# Fitting a minibinder to a Clostridium oxidase domain

Let's begin with a tyrosine, the very last residue of our target chain, which offers both a ring to lean on and a hydroxyl for hydrogen bonding. It sits in a strand-rich site on a Clostridium protein with a putative pyridoxamine 5'-phosphate oxidase domain.

Here is the target: MDIRKYRTLHTNEIISALESKKICNFITSSDTLNIVPMLYVFDYDNDNFTFYFININKDKIIHNINNLEKIYISIENSILGFYIDAYQLITACGTSEIINDTNEQNSILLKFKKRYLSYFNDIDCSHCEYIKVSTDSIIGKQY

And here is our 64-residue starting binder: SIEKQKKQLKAIYNNGLPPEMGSIILIDLILFIYEHTEDKEKFKERVRLILDEEDLKTFEEIVN

However plausible they look, all the structures and binding effects are computed, not measured. Mutations are always in the binder, and we compare each mutant with the baseline, the best design so far.

## Mutant 1: P18N/D55E

If P18N/D55E is engineered into this binder, the target is predicted to find it a looser partner. Loop residue Pro18 rests against target Tyr87, and asparagine gives that up. Position 55, in helix 4, has no lasting contact either way, so I suspect the lost proline.

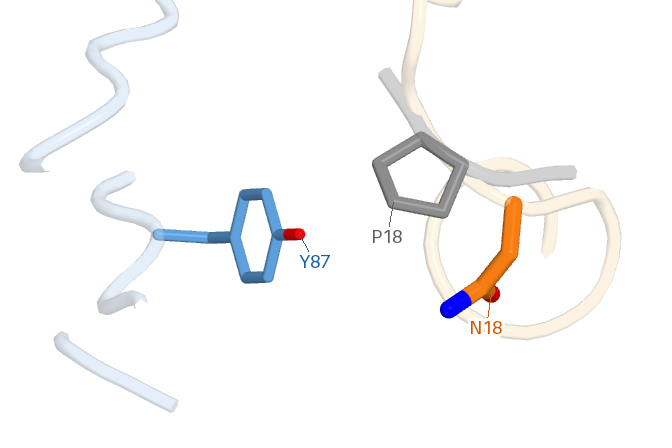
P18N beside target Tyr87, with the old side chain gray, the new one orange and target residues blue. Throughout, dashed lines are the polar contacts of just the one model drawn; a bond that most other predictions lack is treated as absent in the text.

## Mutant 2: I27L/H36N

Introduced into helix 2, I27L/H36N is a predicted setback for binding. Leu27 still meets target Ile3. Asn36 keeps the backbone hydrogen bond to target Lys70 but loses histidine's packing and hydrogen bond with target Ser137, perhaps for lack of reach.

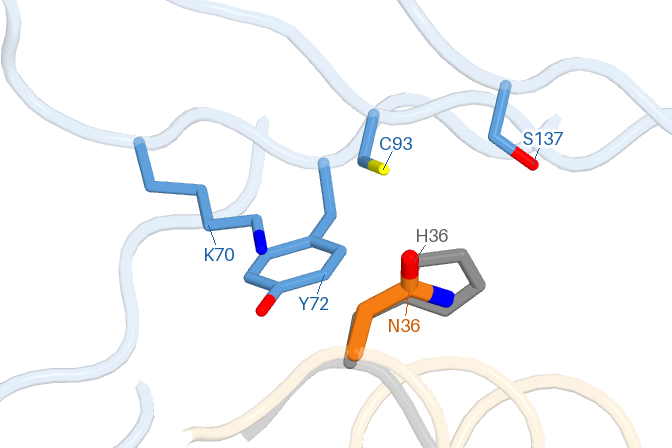
H36N among target Lys70, Tyr72, Cys93 and Ser137.

## Mutant 3: F32L/F43L

In silico, F32L/F43L should lower affinity sharply. Phe32, in helix 2, spans target Tyr72, Thr91, Ala92, Cys93 and Ile139; the smaller leucine misses Ala92 and Ile139. Binder Asp28 also loses its hydrogen bond to our terminal tyrosine, target Tyr143. Phe43, in helix 3, only grazes target Ser29, making position 32 the likelier cause.

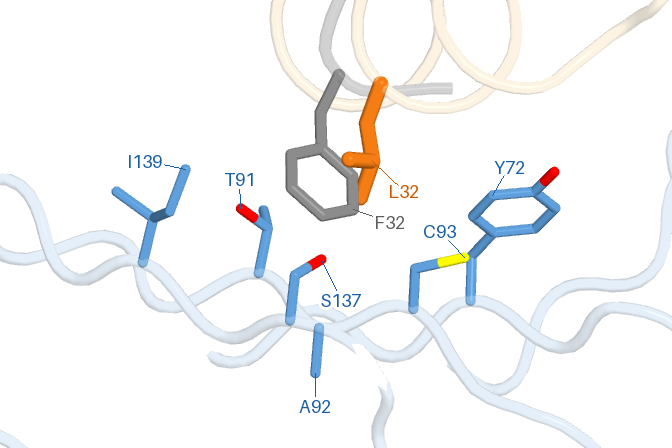
F32L against target Tyr72, Ala92, Cys93 and Ile139.

## Mutant 4: D28T/R46L

With D28T/R46L, the target is expected to find an essentially unchanged partner. Thr28, in helix 2, loses the salt bridge to target Lys141 but still hydrogen-bonds to Tyr143. Leu46, in helix 3, trades a hydrogen bond to target Asp31's backbone for packing against Thr32 and Leu33. Gains may offset losses; we keep the baseline.

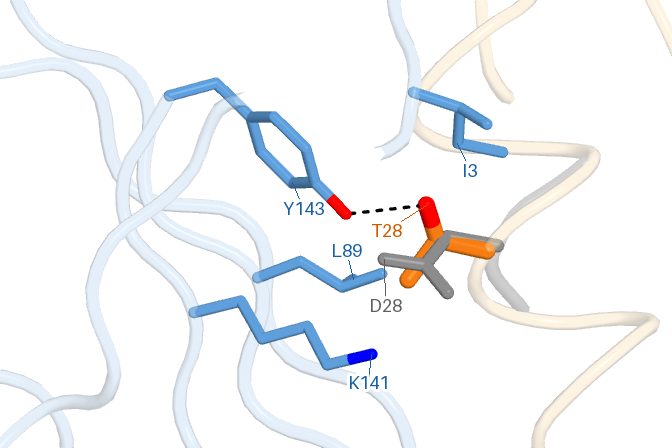
D28T near target Leu89, Lys141 and Tyr143.

## Mutant 5: L17S/E20D

L17S/E20D is a computed step backward for binding. Loop residue Leu17 lies against target Tyr87, which the small, polar serine hardly reaches. Shortening Glu20, in helix 2, removes only a faint contact with target Met1. Again, covering that ring seems useful.

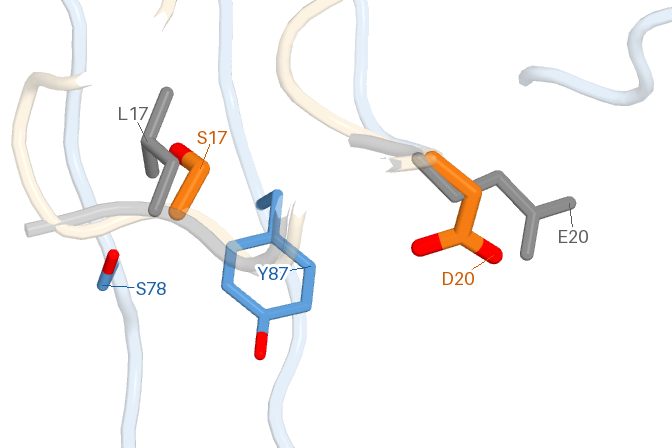
L17S/E20D with target Ser78 and Tyr87.

## Mutant 6: Q8E/I27T

In silico, Q8E/I27T should raise affinity, and it becomes our baseline. Oddly, position 8, in helix 1, lets go of target Ile35, while position 27 leaves target Ile3 and just brushes Arg4. But binder Asp28 gains a salt bridge to that arginine. This may explain the improvement, though we can't credit either mutation alone.

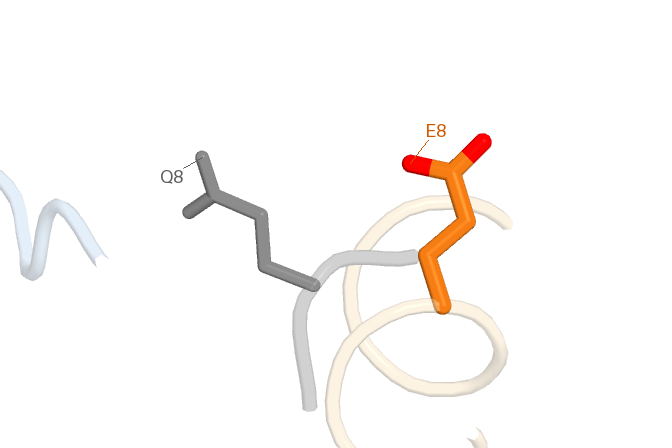
Q8E, with the old binder laid onto the new pose and no target residue near enough to draw.

## Mutant 7: L31Y/F43Y

Build in L31Y/F43Y, and the target is predicted to find a looser partner. Tyr31, in helix 2, loses leucine's glancing contact with target Arg4, and Tyr43 still only skims target Ser29. Neither new hydroxyl finds a target partner, but the contacts don't really explain the decline.

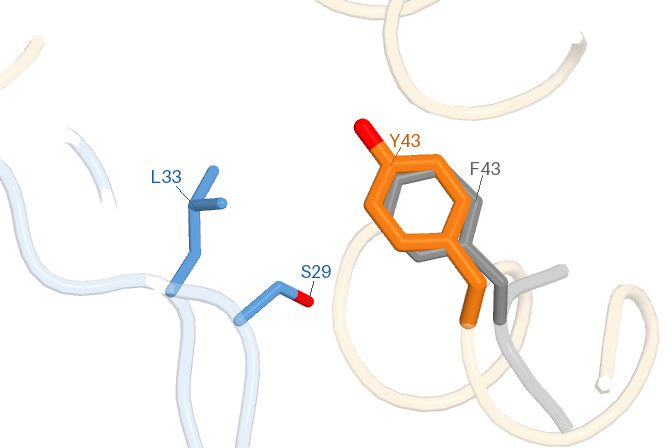
F43Y near target Ser29 and Leu33.

## Mutant 8: D28Y/R46K

Introduced into the baseline, D28Y/R46K is a major predicted setback. The binder can't be placed reliably, so we reason from the old contacts. Asp28 bridges target Arg4 and Lys141, whereas Arg46 is now marginal. A bulky, neutral tyrosine probably fits poorly between those positive charges.

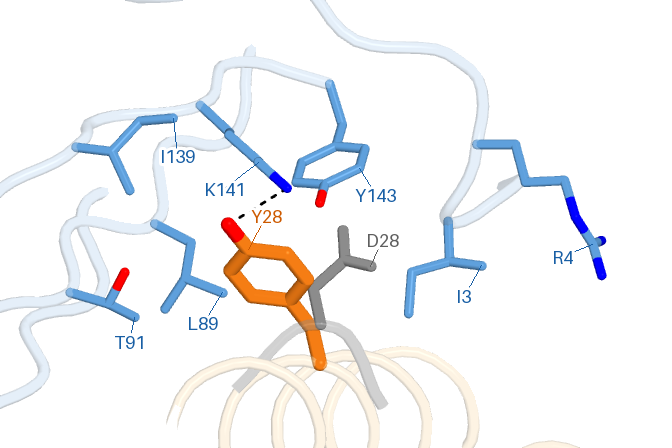
D28Y among target Arg4, Lys141 and Tyr143.

## Mutant 9: F32S/T58W

By calculation, F32S/T58W should lower affinity greatly. No trustworthy pose emerges. Serine can't cover the broad patch under Phe32, which echoes the leucine result, although a large tryptophan in helix 4, near target Arg4, could also contribute.

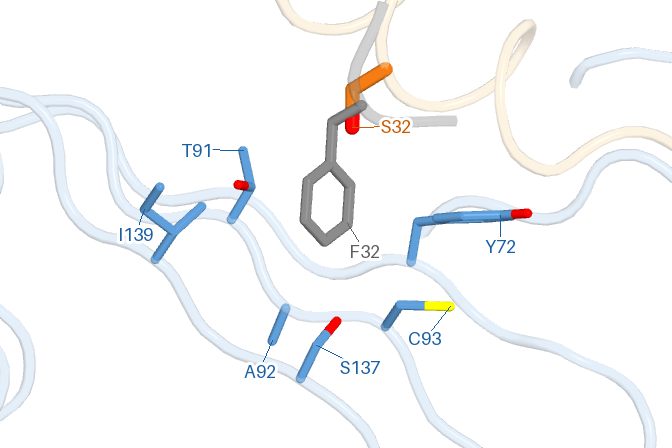
F32S with target Tyr72, Thr91, Cys93 and Ile139.

## Mutant 10: D28E/L29R

If we install D28E/L29R, the target is expected to find a far looser partner. The new pose is uncertain. Glutamate keeps Asp28's charge but adds length, while arginine brings charge where Leu29, in helix 2, nestles against target Ile27 and Ser74. Either could spoil the fit.

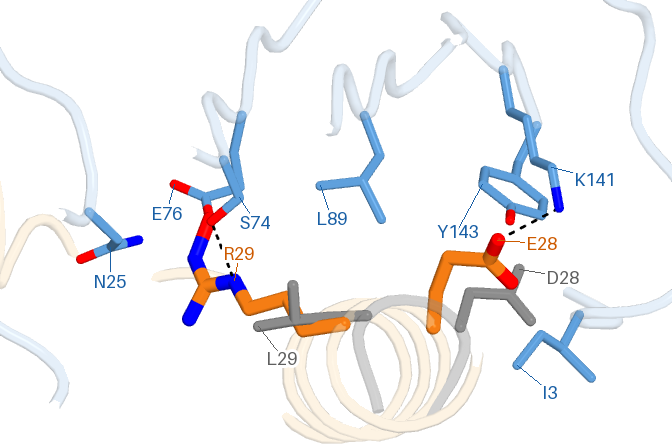
D28E/L29R near target Ser74, Glu76, Lys141 and Tyr143.

## Mutant 11: L29P/K42Q

L29P/K42Q is a severe setback for modelled binding. Pro29 keeps target Ser74 and reaches Leu89 but loses target Ile27; lacking a backbone NH, it may also distort helix 2. Gln42, in helix 3, gives up only a light touch on target Asp31.

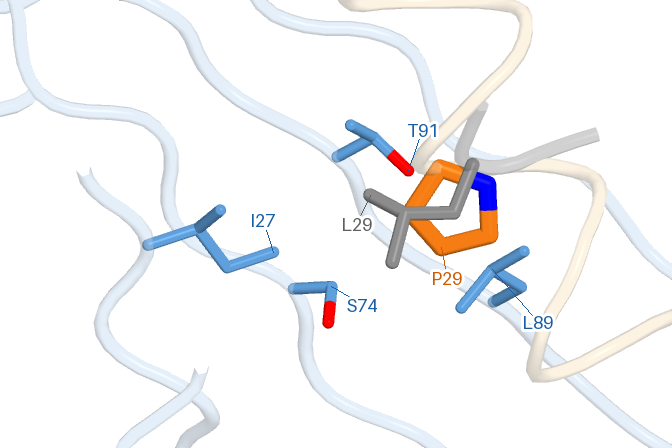
L29P among target Ile27, Ser74 and Leu89.

## Mutant 12: T27W/I33V

In silico, T27W/I33V should cut affinity steeply. We have no dependable pose. Tryptophan might crowd target Arg4, and valine might shorten helix 2's reach to target Tyr72, which Ile33 contacts. We can't separate the two.

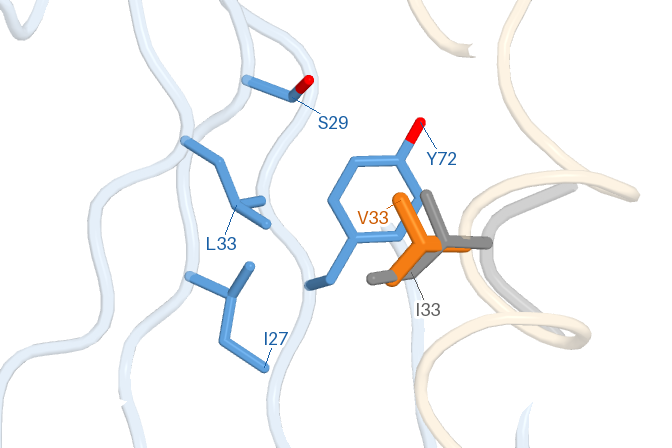
I33V near target Ile27, Leu33 and Tyr72.

## Mutant 13: Y13R/L17R

With Y13R/L17R, the target is predicted to find a tighter partner, so we carry both forward. Arg13, in helix 1, abandons tyrosine's hydrogen bonds to target Asn25 and Ser74. But look at Arg17: it still covers target Tyr87 and adds a salt bridge to Glu76. A long chain with a charged tip plausibly suits both jobs. Meanwhile, binder Gln5 and Glu8 gain hydrogen bonds to the target backbone at Leu33 and Ile35.

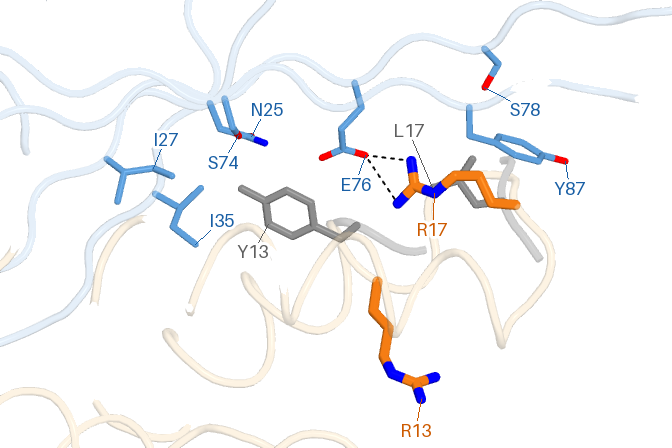
Y13R/L17R with target Asn25, Ser74, Glu76 and Tyr87.

## Mutant 14: Q5F/R46Q

Introduced into this new baseline, Q5F/R46Q is a predicted setback. Phe5, in helix 1, lies along target Leu33, Asn34 and Ile35, but its ring can't make glutamine's hydrogen bond. Gln46 keeps the bond to target Asp31. Binder Glu8's hydrogen bond and Arg17's salt bridge also disappear, so the extra packing apparently doesn't repay the polar losses.

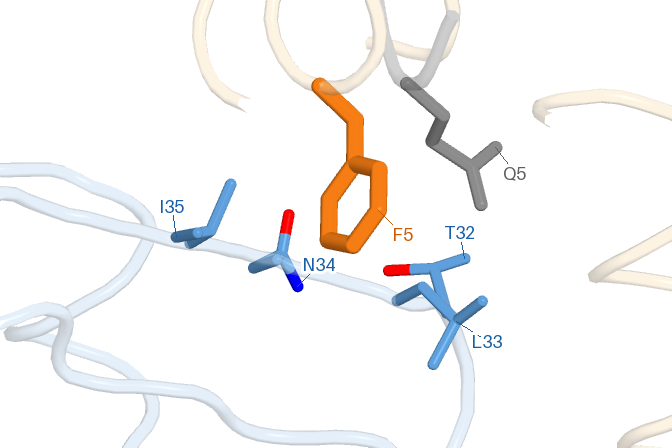
Q5F along target Thr32, Leu33, Asn34 and Ile35.

## Mutant 15: T27D/I50M

By calculation, T27D/I50M should lower affinity markedly. Thr27 now hydrogen-bonds to target Arg4. You might expect aspartate to make a salt bridge there, yet it holds no stable contact. Met50, in helix 3, meets target Leu33 as isoleucine does. Binder Phe32 also slips off target Tyr72, suggesting a wider disturbance.

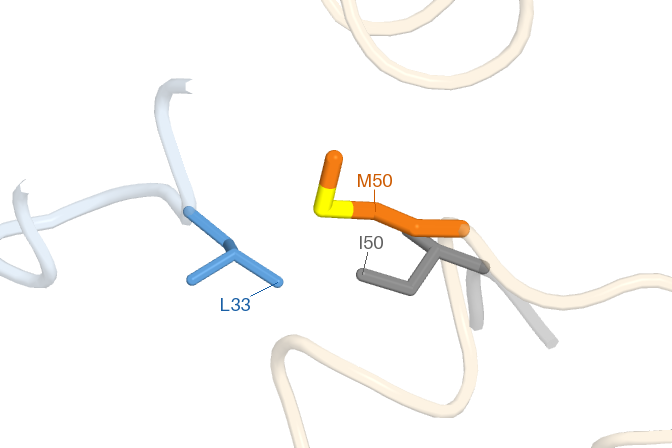
I50M beside target Leu33.

## Mutant 16: I24L/F43W

Engineer in I24L/F43W, and the target is expected to find much the same partner. Leu24, in helix 2, loses target Ile3 but keeps Arg4 and Tyr143. Trp43 reaches target Leu33, while binder Lys42 loses its salt bridge to target Asp31. It looks like an even trade, and the baseline stays.

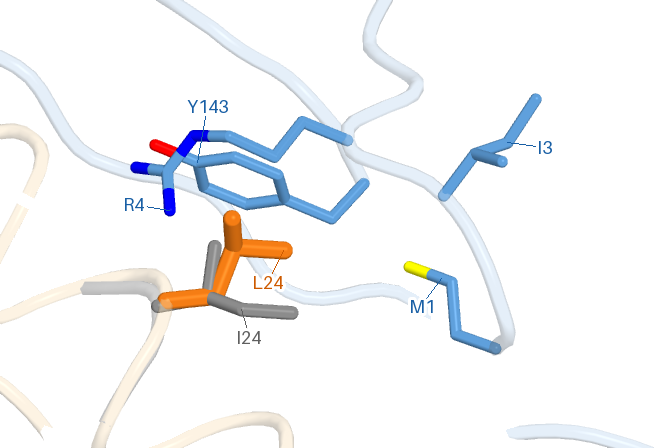
I24L near target Ile3, Arg4 and Tyr143.

## Mutant 17: E8Q/I24F

In silico, E8Q/I24F should leave affinity about the same, and we don't keep it. Gln8 holds target Ile35 just as glutamate does, so the charge seems unnecessary. Phe24, like leucine, retains target Arg4 and Tyr143, suggesting room for various hydrophobic shapes.

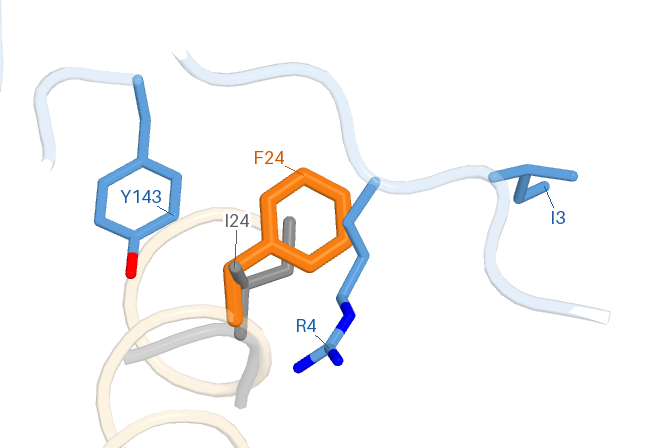
I24F near target Ile3, Arg4 and Tyr143.

## What this target wants

Our best design is mutant 13, carrying Q8E/Y13R/L17R/I27T. It has a confidently modelled interface and is predicted to bind far better than the start.

Here is its sequence: SIEKQKKELKAIRNNGRPPEMGSIILTDLILFIYEHTEDKEKFKERVRLILDEEDLKTFEEIVN

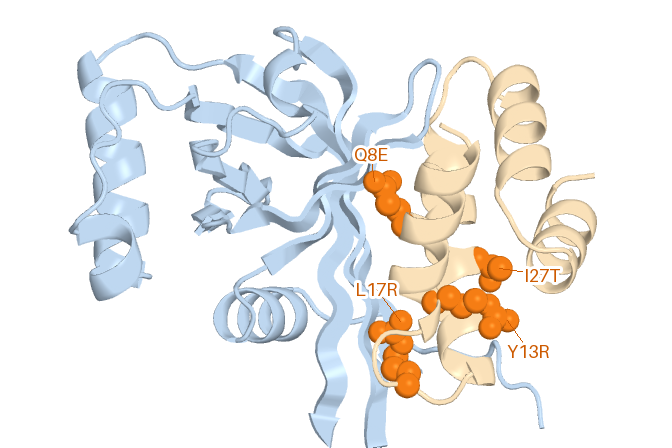
The final complex, with the target pale blue, the binder pale orange and side chains that differ from the start as orange spheres.

Because the mutations come in pairs, our lessons are inferences. The predictions favor an interface carried by binder helix 2: phenylalanine at 32 over the patch around target Tyr72, leucine at 29, isoleucine at 33, and histidine at 36 reaching target Ser137. They favor threonine at 27 and a compact polar residue at 28, where aspartate engages target Arg4, Lys141 and Tyr143. Position 24 accepts several hydrophobic side chains.

Around that core, they favor binder Arg17 and Pro18 covering target Tyr87, with the arginine also pairing with target Glu76, and side chains at 5 and 8 that hydrogen-bond to the target backbone. They argue against shrinking Phe32, serine at 17, bulky aromatics at 27 or 28, aspartate at 27, and arginine or proline at 29.